Reading a minibinder interface through its substitutions

A tyrosine sits in a loop of the target, with binder side chains gathered around it from separate helices. It belongs to a putative pyridoxamine 5'-phosphate oxidase domain-containing protein from Enterococcus durans, and its partner here is an 82-residue helical minibinder.

Target sequence: MAFLPPNKTKAEELLLANNLHPHSNYILASSRMNPVAKSATWLFLSARTSIITNLFEKPYCLVFIKDKIVAIKISGKASVTTYNKSDITNFSVKDGLNSTLIIDFLYRGEPISFYTHKNAGYRIAYSAENLKKLEMDSWQGYLRETE

Starting binder: SDELIDILLFAVHSLSGYSDDPDDIKIERLKEISKIVKKINKEGVKDEKHIKEIKKILKSVKKLVKNKEIKKMIKVILKMLS

The predicted pose of the binder on its target:
């Protein structure tokens, strides 16, 4: 079944429920599997078929804070992953196809990848607006500090 | 209505975000997209701006894939959106 992304109210309720204050510092993104890294090899060996593994593409609310990136899973039960800035290297944002942005970094040497959309529909226009603000602030400084 | 457009746009962007997915995965996502387009047509949703964007993305994916069945599925979906 196709996923209906959260509106601004629901997204901010999700942040507040996780003790995060919304300051236009969050976007809607989807996780990507990176097949190149050591953890991708381990994941492939431990997971059965690529079809089932790829069906675990998960939408997240990504929150960028001075000392951490917080990924809040939006589908099903809430799941929160915290990426402490001190463990992040090689943070990059690159243009992808069709007005997407690819957000990549290493967390404790493991590749983490997300994508987001510059062109938002009606319900998620807030994400595109917040994306522009993150770009203006060098992604809360992550682009300047975690190369 | 607006929700269907948001769902469709998100689903079609998934094809762009996962350009290296196996063909079987792309086929399953295109089946989902086809169902959404049928529902948009049944409800008479008219949103020229976002439908134009969706068609642009689908045409871009069509150019990149080599699989003839996937190209054919995209052609059918584009026709349904016309």
């Amino acid at each position: 079944m196709a996923f209906l992304p959260p509106n601004k109210t629901k997204a901010e309720e999700l942040l507040l429920a996780n003790n995060l204050h919304p300051h236009s510092n969050y976007i809607l993104a989807s996780s990507r599997m990176n097949p190149v890294a050591k953890s991708a090899t381990w994941l492939f060996l431990s997971a059965r078929t690529s079809i089932i593994t790829n069906l675990f593409e998960k939408p997240y609310c990504l929150v960028f804070i001075k000392d951490k990136i917080v990924a809040i899973k939006i589908s099903g039960k809430a799941s929160v992953t915290t990426y402490n800035k001190s463990d992040i290297t090689n943070f990059s944002v690159k243009d992808g196809l069709n007005s997407t942005l690819i957000i990549d970094f290493l967390y404790r040497g493991e590749p983490i990848s997300f994508y987001t959309h510059k062109n938002a529909g009606y319900r998620i226009a807030y994400s595109a607006e917040n994306l522009k603000k993150l770009e203006m602030d060098s992604w809360q400084g992550y682009l300047r500090e975690t190369e | 209505s607006d929700e269907l457009i948001d769902i469709l746009l998100f689903a079609v962007h998934s094809l762009s975000g996962y350009s290296d997915d196996p063909d079987d995965i792309k086929i399953e996502r295109l089946k989902e997209i086809s169902k959404i387009v049928k529902k948009i047509n049944k409800e008479g949703v008219k949103d020229e701006k976002h439908i134009k964007e969706i068609k642009k993305i689908l045409k871009s994916v069509k150019k990149l894939v080599k699989n003839k069945e996937i190209k054919k599925m995209i052609k059918v979906i584009l026709k349904m959106l016309s």

Each step modifies the best design so far, called the incumbent, and is judged against it. All structures and binding verdicts come from computed models of the interface, with no experiment behind them.

Q: His50, in the binder's third helix, rests against that tyrosine, Tyr122, and hydrogen bonds to it. Is H50V affinity-enhancing, affinity-reducing or affinity-neutral?

A: Affinity-reducing, by prediction. The variant has no reliable modelled position on the target. Valine's side chain is shorter and cannot hydrogen bond, which may explain the loss.

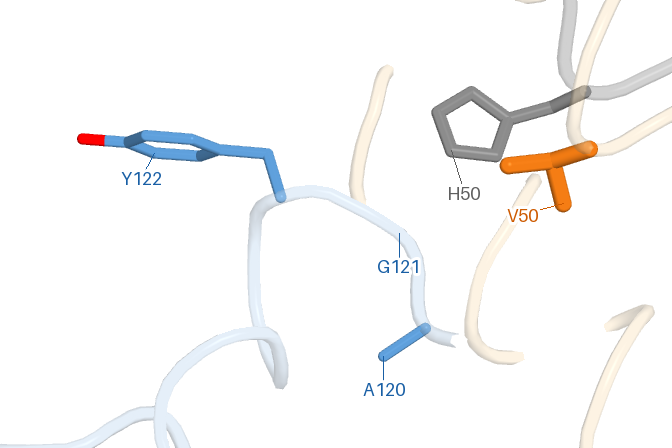
H50V near target Tyr122, with the old side chain gray, the new one orange and target residues blue. Dashes in these pictures mark polar contacts in a single prediction; some don't hold up in repeat predictions, and the text doesn't count them.

Q: In the binder's first helix, Ile5 touches target Tyr122, while Phe10 nestles among target Phe3, Leu28, Pro59 and His117. Could I5L with F10G give a tighter hold?

A: No, a looser hold is predicted, with no clear binding pose. Stripping the ring from a largely hydrophobic pocket is a plausible cause, and glycine also destabilizes helices, but the effects of the two substitutions cannot be separated.

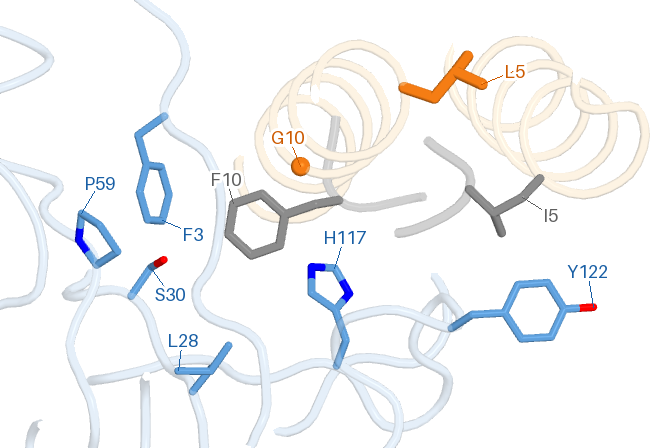
I5L and F10G with target Phe3, Leu28, Pro59, His117 and Tyr122.

Q: Asp6, also in the first helix, lies against target Gly121, Tyr122 and Arg123, hydrogen bonding to the backbone of the latter two. Would D6H tighten or loosen the grip?

A: Loosen it, according to the model, which leaves the binder's placement uncertain. A bulky histidine ring probably fits this loop backbone less well than a compact carboxylate.

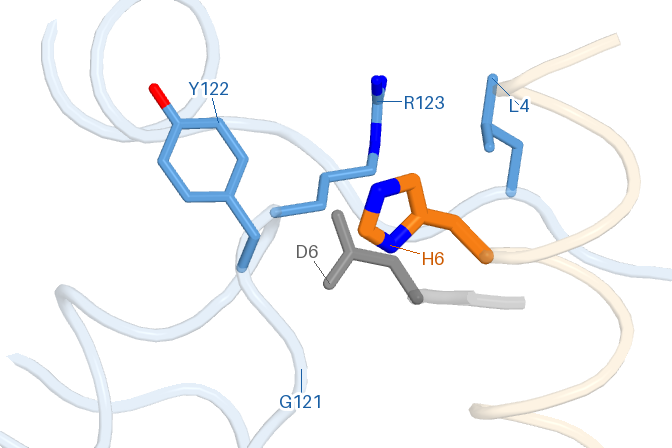
D6H beside target Leu4, Gly121, Tyr122 and Arg123.

Q: Further along that helix, Ser16 hydrogen bonds to target Asn98. Does S16F enhance affinity, reduce it or leave it unchanged?

A: It reduces predicted affinity, and no dependable pose emerges. Phenylalanine gives up the hydroxyl and may be too large for this polar spot.

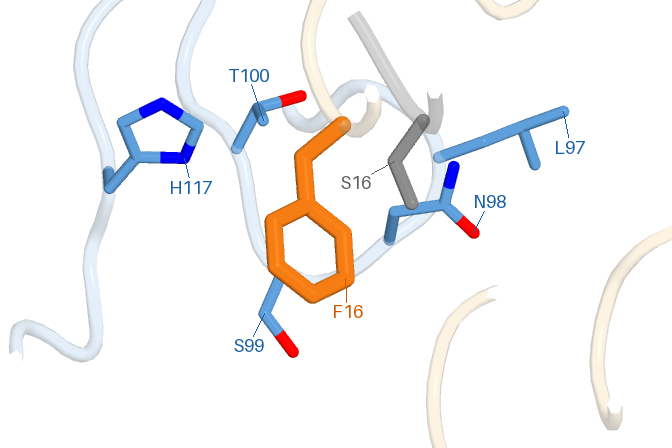
S16F near target Leu97, Asn98, Thr100 and His117.

Q: Binder Phe10 still occupies the pocket lined by target Phe3, Leu28, Pro59 and His117. Could F10I alone make the hold tighter?

A: No, the computed hold is far looser, and the binder cannot be placed with confidence. Isoleucine is hydrophobic too, so the pocket seems to need the reach and flat face of a ring.

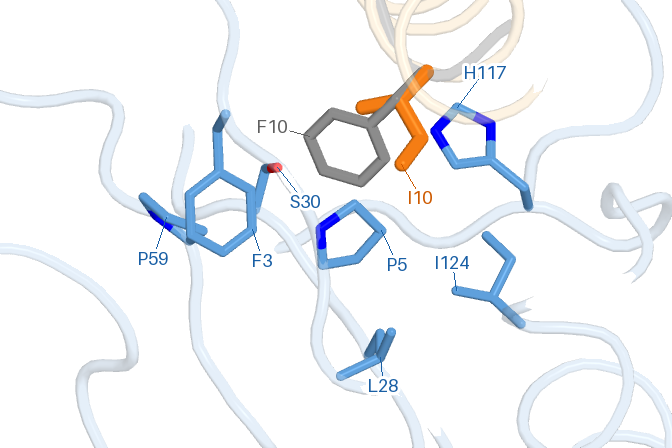
F10I among target Phe3, Pro5, Leu28, Pro59, His117 and Ile124.

Q: Pro22, in a binder loop, has no lasting contact with the target, and Ser60 in the third helix only grazes target Asn98. Would P22Q with S60T tighten or loosen the grip?

A: Loosen it, in the prediction, with the pose unresolved. Such sparse contacts do not explain the result, and neither substitution can be singled out.

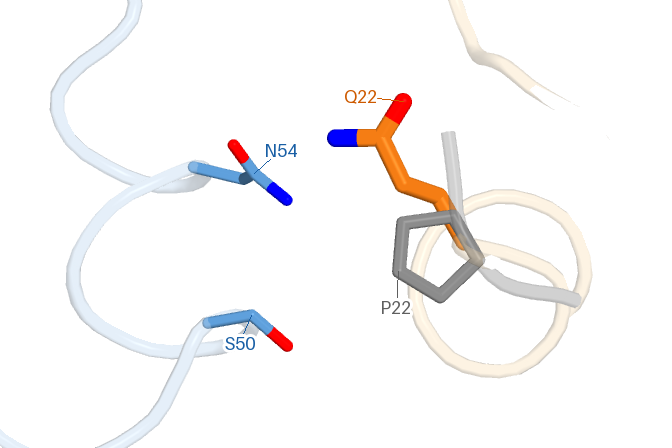
P22Q laid onto the earlier design's pose, with target Ser50 and Asn54.

Q: Binder Asp6 bonds to the backbone of target Tyr122 and Arg123. Is D6V affinity-enhancing, affinity-reducing or affinity-neutral?

A: Affinity-reducing, as modelled, again without a trustworthy pose. Valine is compact but offers the backbone no polar partner, suggesting that small size alone is not enough here.

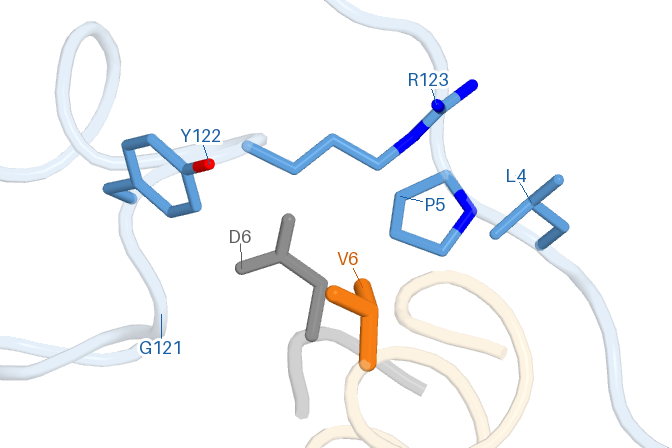
D6V with target Leu4, Pro5, Gly121, Tyr122 and Arg123.

Q: The ring of binder Phe10 meets target Phe3, Leu28, Pro59 and His117. Could F10W give a tighter hold?

A: Yes, a tighter hold is predicted, and F10W is carried forward. Trp10 keeps target Phe3 and Leu28 and trades Pro59 and His117 for Pro5 and Ile124. The larger ring probably fills the hydrophobic pocket more fully. Elsewhere, binder Glu32 gains a hydrogen bond to the backbone of target Ala2, while binder Asp2 and Ile5 let go of target Tyr122.

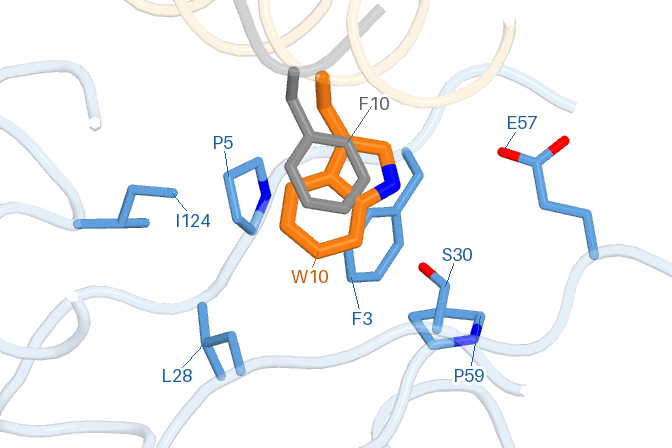
F10W among target Phe3, Pro5, Leu28, Pro59 and Ile124.

Q: Asp20, in the loop after the binder's first helix, forms salt bridges with target Arg32 and Lys38. Would D20Y tighten or loosen the grip?

A: Neither, likely: predicted binding is about the same, so the incumbent stays. The pose shifts and Tyr20 leans on target Met33. Binder Asp6 regains its bonds to the target backbone, while binder Ser14 and Ser16 lose hydrogen bonds. The gains may roughly offset these losses and the missing salt bridges.

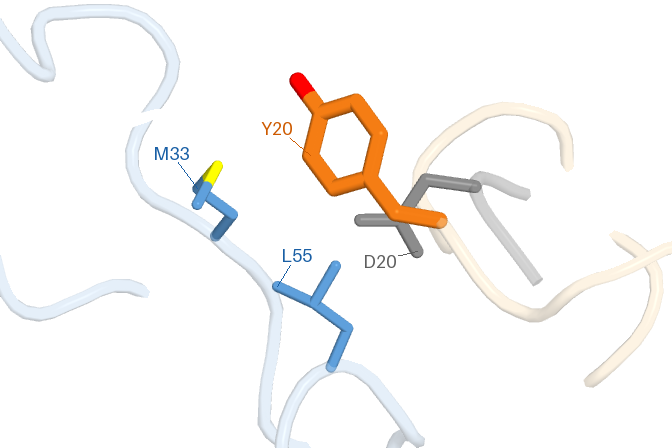
D20Y near target Met33 and Leu55, with the old binder laid onto the new pose.

Q: Binder Ser16 hydrogen bonds to target Asn98. Should S16N be classed as enhancing, reducing or neutral for affinity?

A: Neutral in the model, and it is not kept. Asn16 preserves that bond, which phenylalanine could not, so a modest polar side chain appears sufficient. The binder shifts, and its Tyr18 exchanges contacts with target Ser31 and Tyr115 for others, including Gly96 and Leu97.

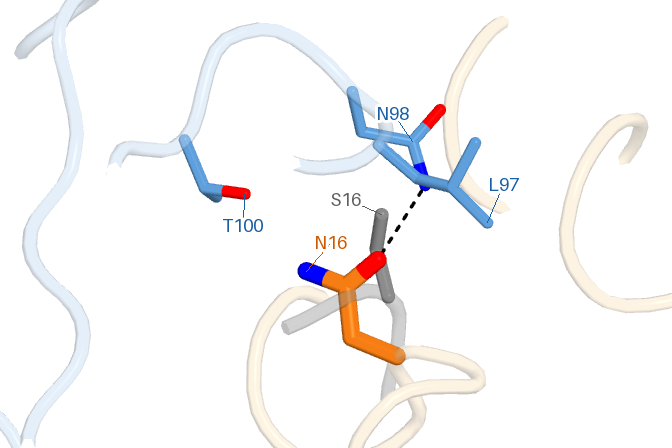
S16N beside target Leu97, Asn98 and Thr100.

Q: Gly17, near the end of the binder's first helix, lightly brushes target Arg32 and Tyr115. Could G17K strengthen the hold?

A: No, the expected hold is much looser, and no convincing pose is found. There may be no room for a long side chain, and a positive charge near target Arg32 could add repulsion.

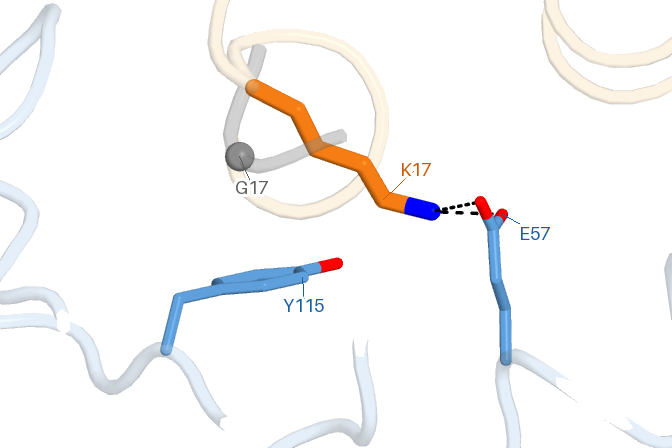
G17K with target Glu57 and Tyr115.

Q: In the incumbent, binder Asp6 rests against target Arg123. Would D6K tighten or loosen the grip?

A: Loosen it greatly, the model predicts, leaving the pose in doubt. Lysine reverses the charge next to an arginine and is probably repelled. Together with histidine and valine, it points to a preference for a short acidic residue.

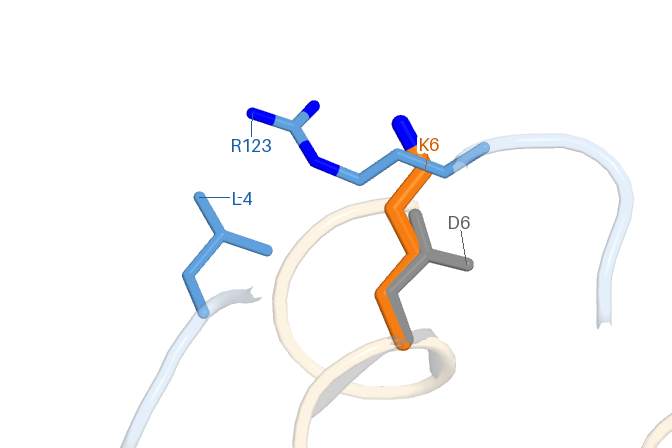
D6K laid onto the earlier design's pose, beside target Leu4 and Arg123.

Q: Leu64, in the binder's third helix, sits against target Leu97. Is L64Q affinity-enhancing, affinity-reducing or affinity-neutral?

A: Affinity-neutral, by prediction, so leucine stays. Gln64 only skims target Leu97. Binder Glu53 gains a hydrogen bond to target Asn119, and binder Asp20 loses its salt bridge to target Lys38. The leucine contact seems either minor or easily compensated.

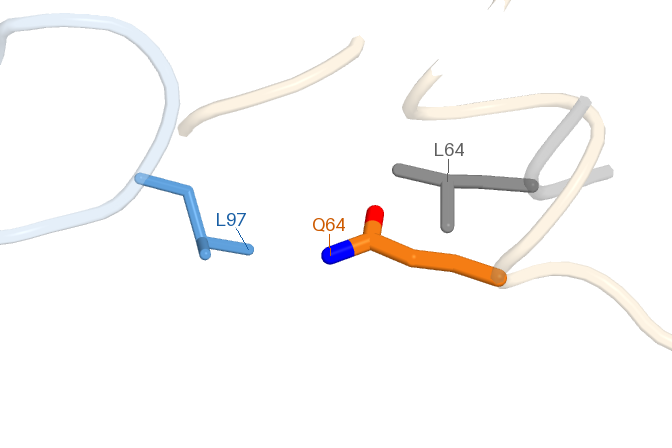
L64Q next to target Leu97.

Q: Ser14, in the binder's first helix, hydrogen bonds to target Glu57 and Tyr115, while Asp24 in its second helix makes no consistent contact. Could S14G with D24E give a tighter hold?

A: Yes, the modelled hold is tighter, and both join the incumbent. Gly14 hardly meets target Tyr115, while Glu24 reaches target Trp42. Binder Ser16 and Arg29 add packing on target Leu97 and Phe56 respectively, and the backbone of binder Gly17 bonds to target Arg32, though some polar contacts elsewhere are lost. Glycine may let the helix settle closer, or glutamate's extra length may help; this step cannot say which.

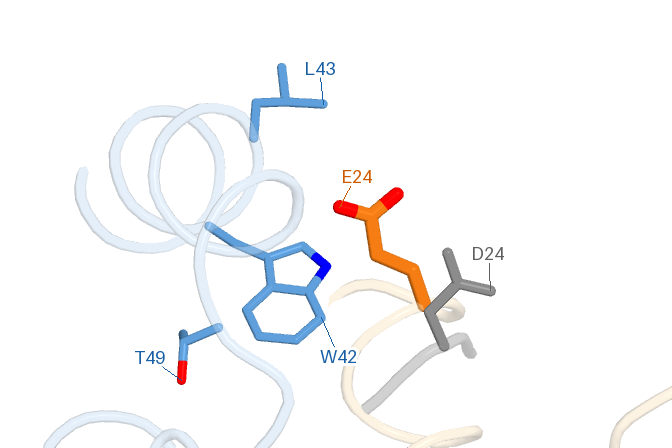
D24E with target Trp42, Leu43 and Thr49.

Q: His13, in the binder's first helix, lies against target His117. Would H13L tighten or loosen the grip?

A: Loosen it sharply, as computed. Leu13 still touches His117, but the pose moves, and binder Ile7, Ser16 and Gly17 lose contacts with target Phe3, Leu97 and Arg32 respectively. Histidine's flat, polar ring may help seat the whole helix.

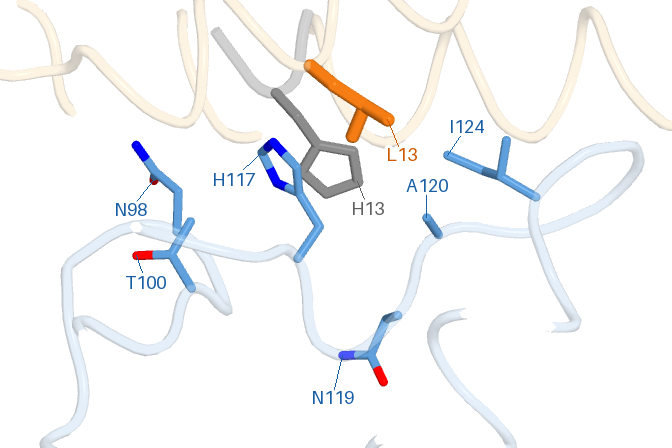
H13L near target Asn98, Thr100, His117 and Ile124.

Q: On that same helix, Ile7 covers target Ala2, Phe3 and Leu4, and Trp10 contacts target Phe3, Pro5, Leu28, His117 and Ile124. Does I7M with W10F enhance affinity, reduce it or leave it unchanged?

A: It reduces predicted affinity by a wide margin. Met7 loses target Phe3, Phe10 lacks the contacts with target His117 and Ile124, and binder Asp20 parts from target Arg32. Renewed contacts around target Tyr122 do not compensate. The smaller ring probably contributes, given the earlier F10W result, but methionine's share is unknown.

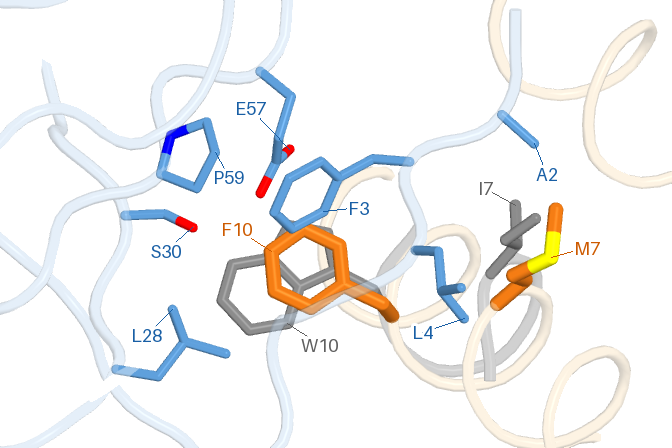
I7M and W10F with target Ala2, Phe3, Leu4, Leu28 and Pro59.

Q: Tyr18, at the end of the binder's first helix, touches target Ser30, Ser31, Arg32 and Tyr115 and hydrogen bonds to the Ser31 backbone. Could Y18R give a tighter hold?

A: Yes, the predicted hold is tighter, and Y18R is kept. Arg18 retains the Ser31 bond and the packing on Arg32 and Tyr115. It adds a salt bridge to target Glu57, a bond to the backbone of target Leu55 and contact with target Met33. Its long, charged side chain probably suits this cluster of hydrogen bond acceptors. Binder Asp20 also recovers its salt bridge to target Lys38.

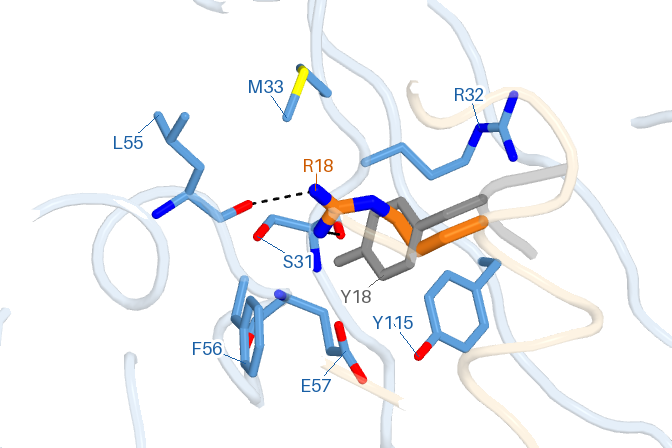
Y18R among target Ser31, Arg32, Met33, Leu55, Glu57 and Tyr115.

The best design overall combines F10W, S14G, Y18R and D24E. Its interface is modelled with confidence, and its predicted binding is far better than that of the starting design.

Final binder: SDELIDILLWAVHGLSGRSDDPDEIKIERLKEISKIVKKINKEGVKDEKHIKEIKKILKSVKKLVKNKEIKKMIKVILKMLS

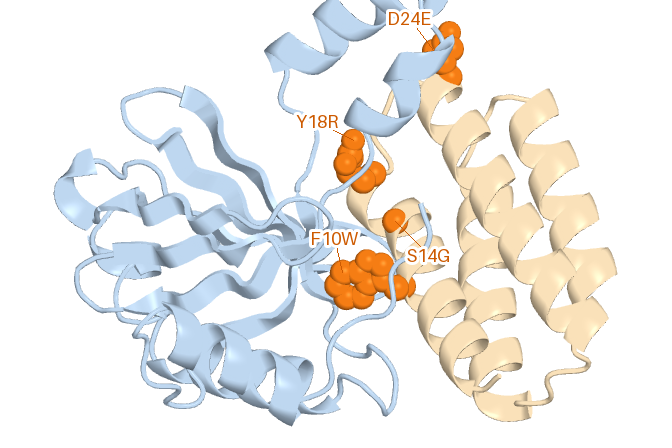
The final complex, with the target pale blue, the binder pale orange and side chains that differ from the start as orange spheres.

For this target, the predictions favor an interface led by the binder's first helix. Position 10 calls for a large aromatic ring, with tryptophan the best tried, in the pocket of target Phe3, Pro5, Leu28, Pro59 and Ile124. Binder Ile7 covers the target's neighboring N-terminus, and binder His13 pairs with target His117. Arginine suits position 18, opposite target Glu57, and aspartate suits position 6, beside target Arg123. Position 16 accepts a small polar residue facing target Asn98, and position 17 does better as glycine than as lysine.

The binder's second helix adds support, with its Ile25 against target Met33, Ile52, Leu55 and Phe56, although that position is untested. Binder Gly14 and Glu24 are favored as a pair, and positions 20 and 64 tolerate the substitutions tried. The models argue against valine at 50, phenylalanine at 16 and histidine or valine at 6, and most strongly against lysine at 6 or 17, leucine at 13 and isoleucine in place of the ring at 10.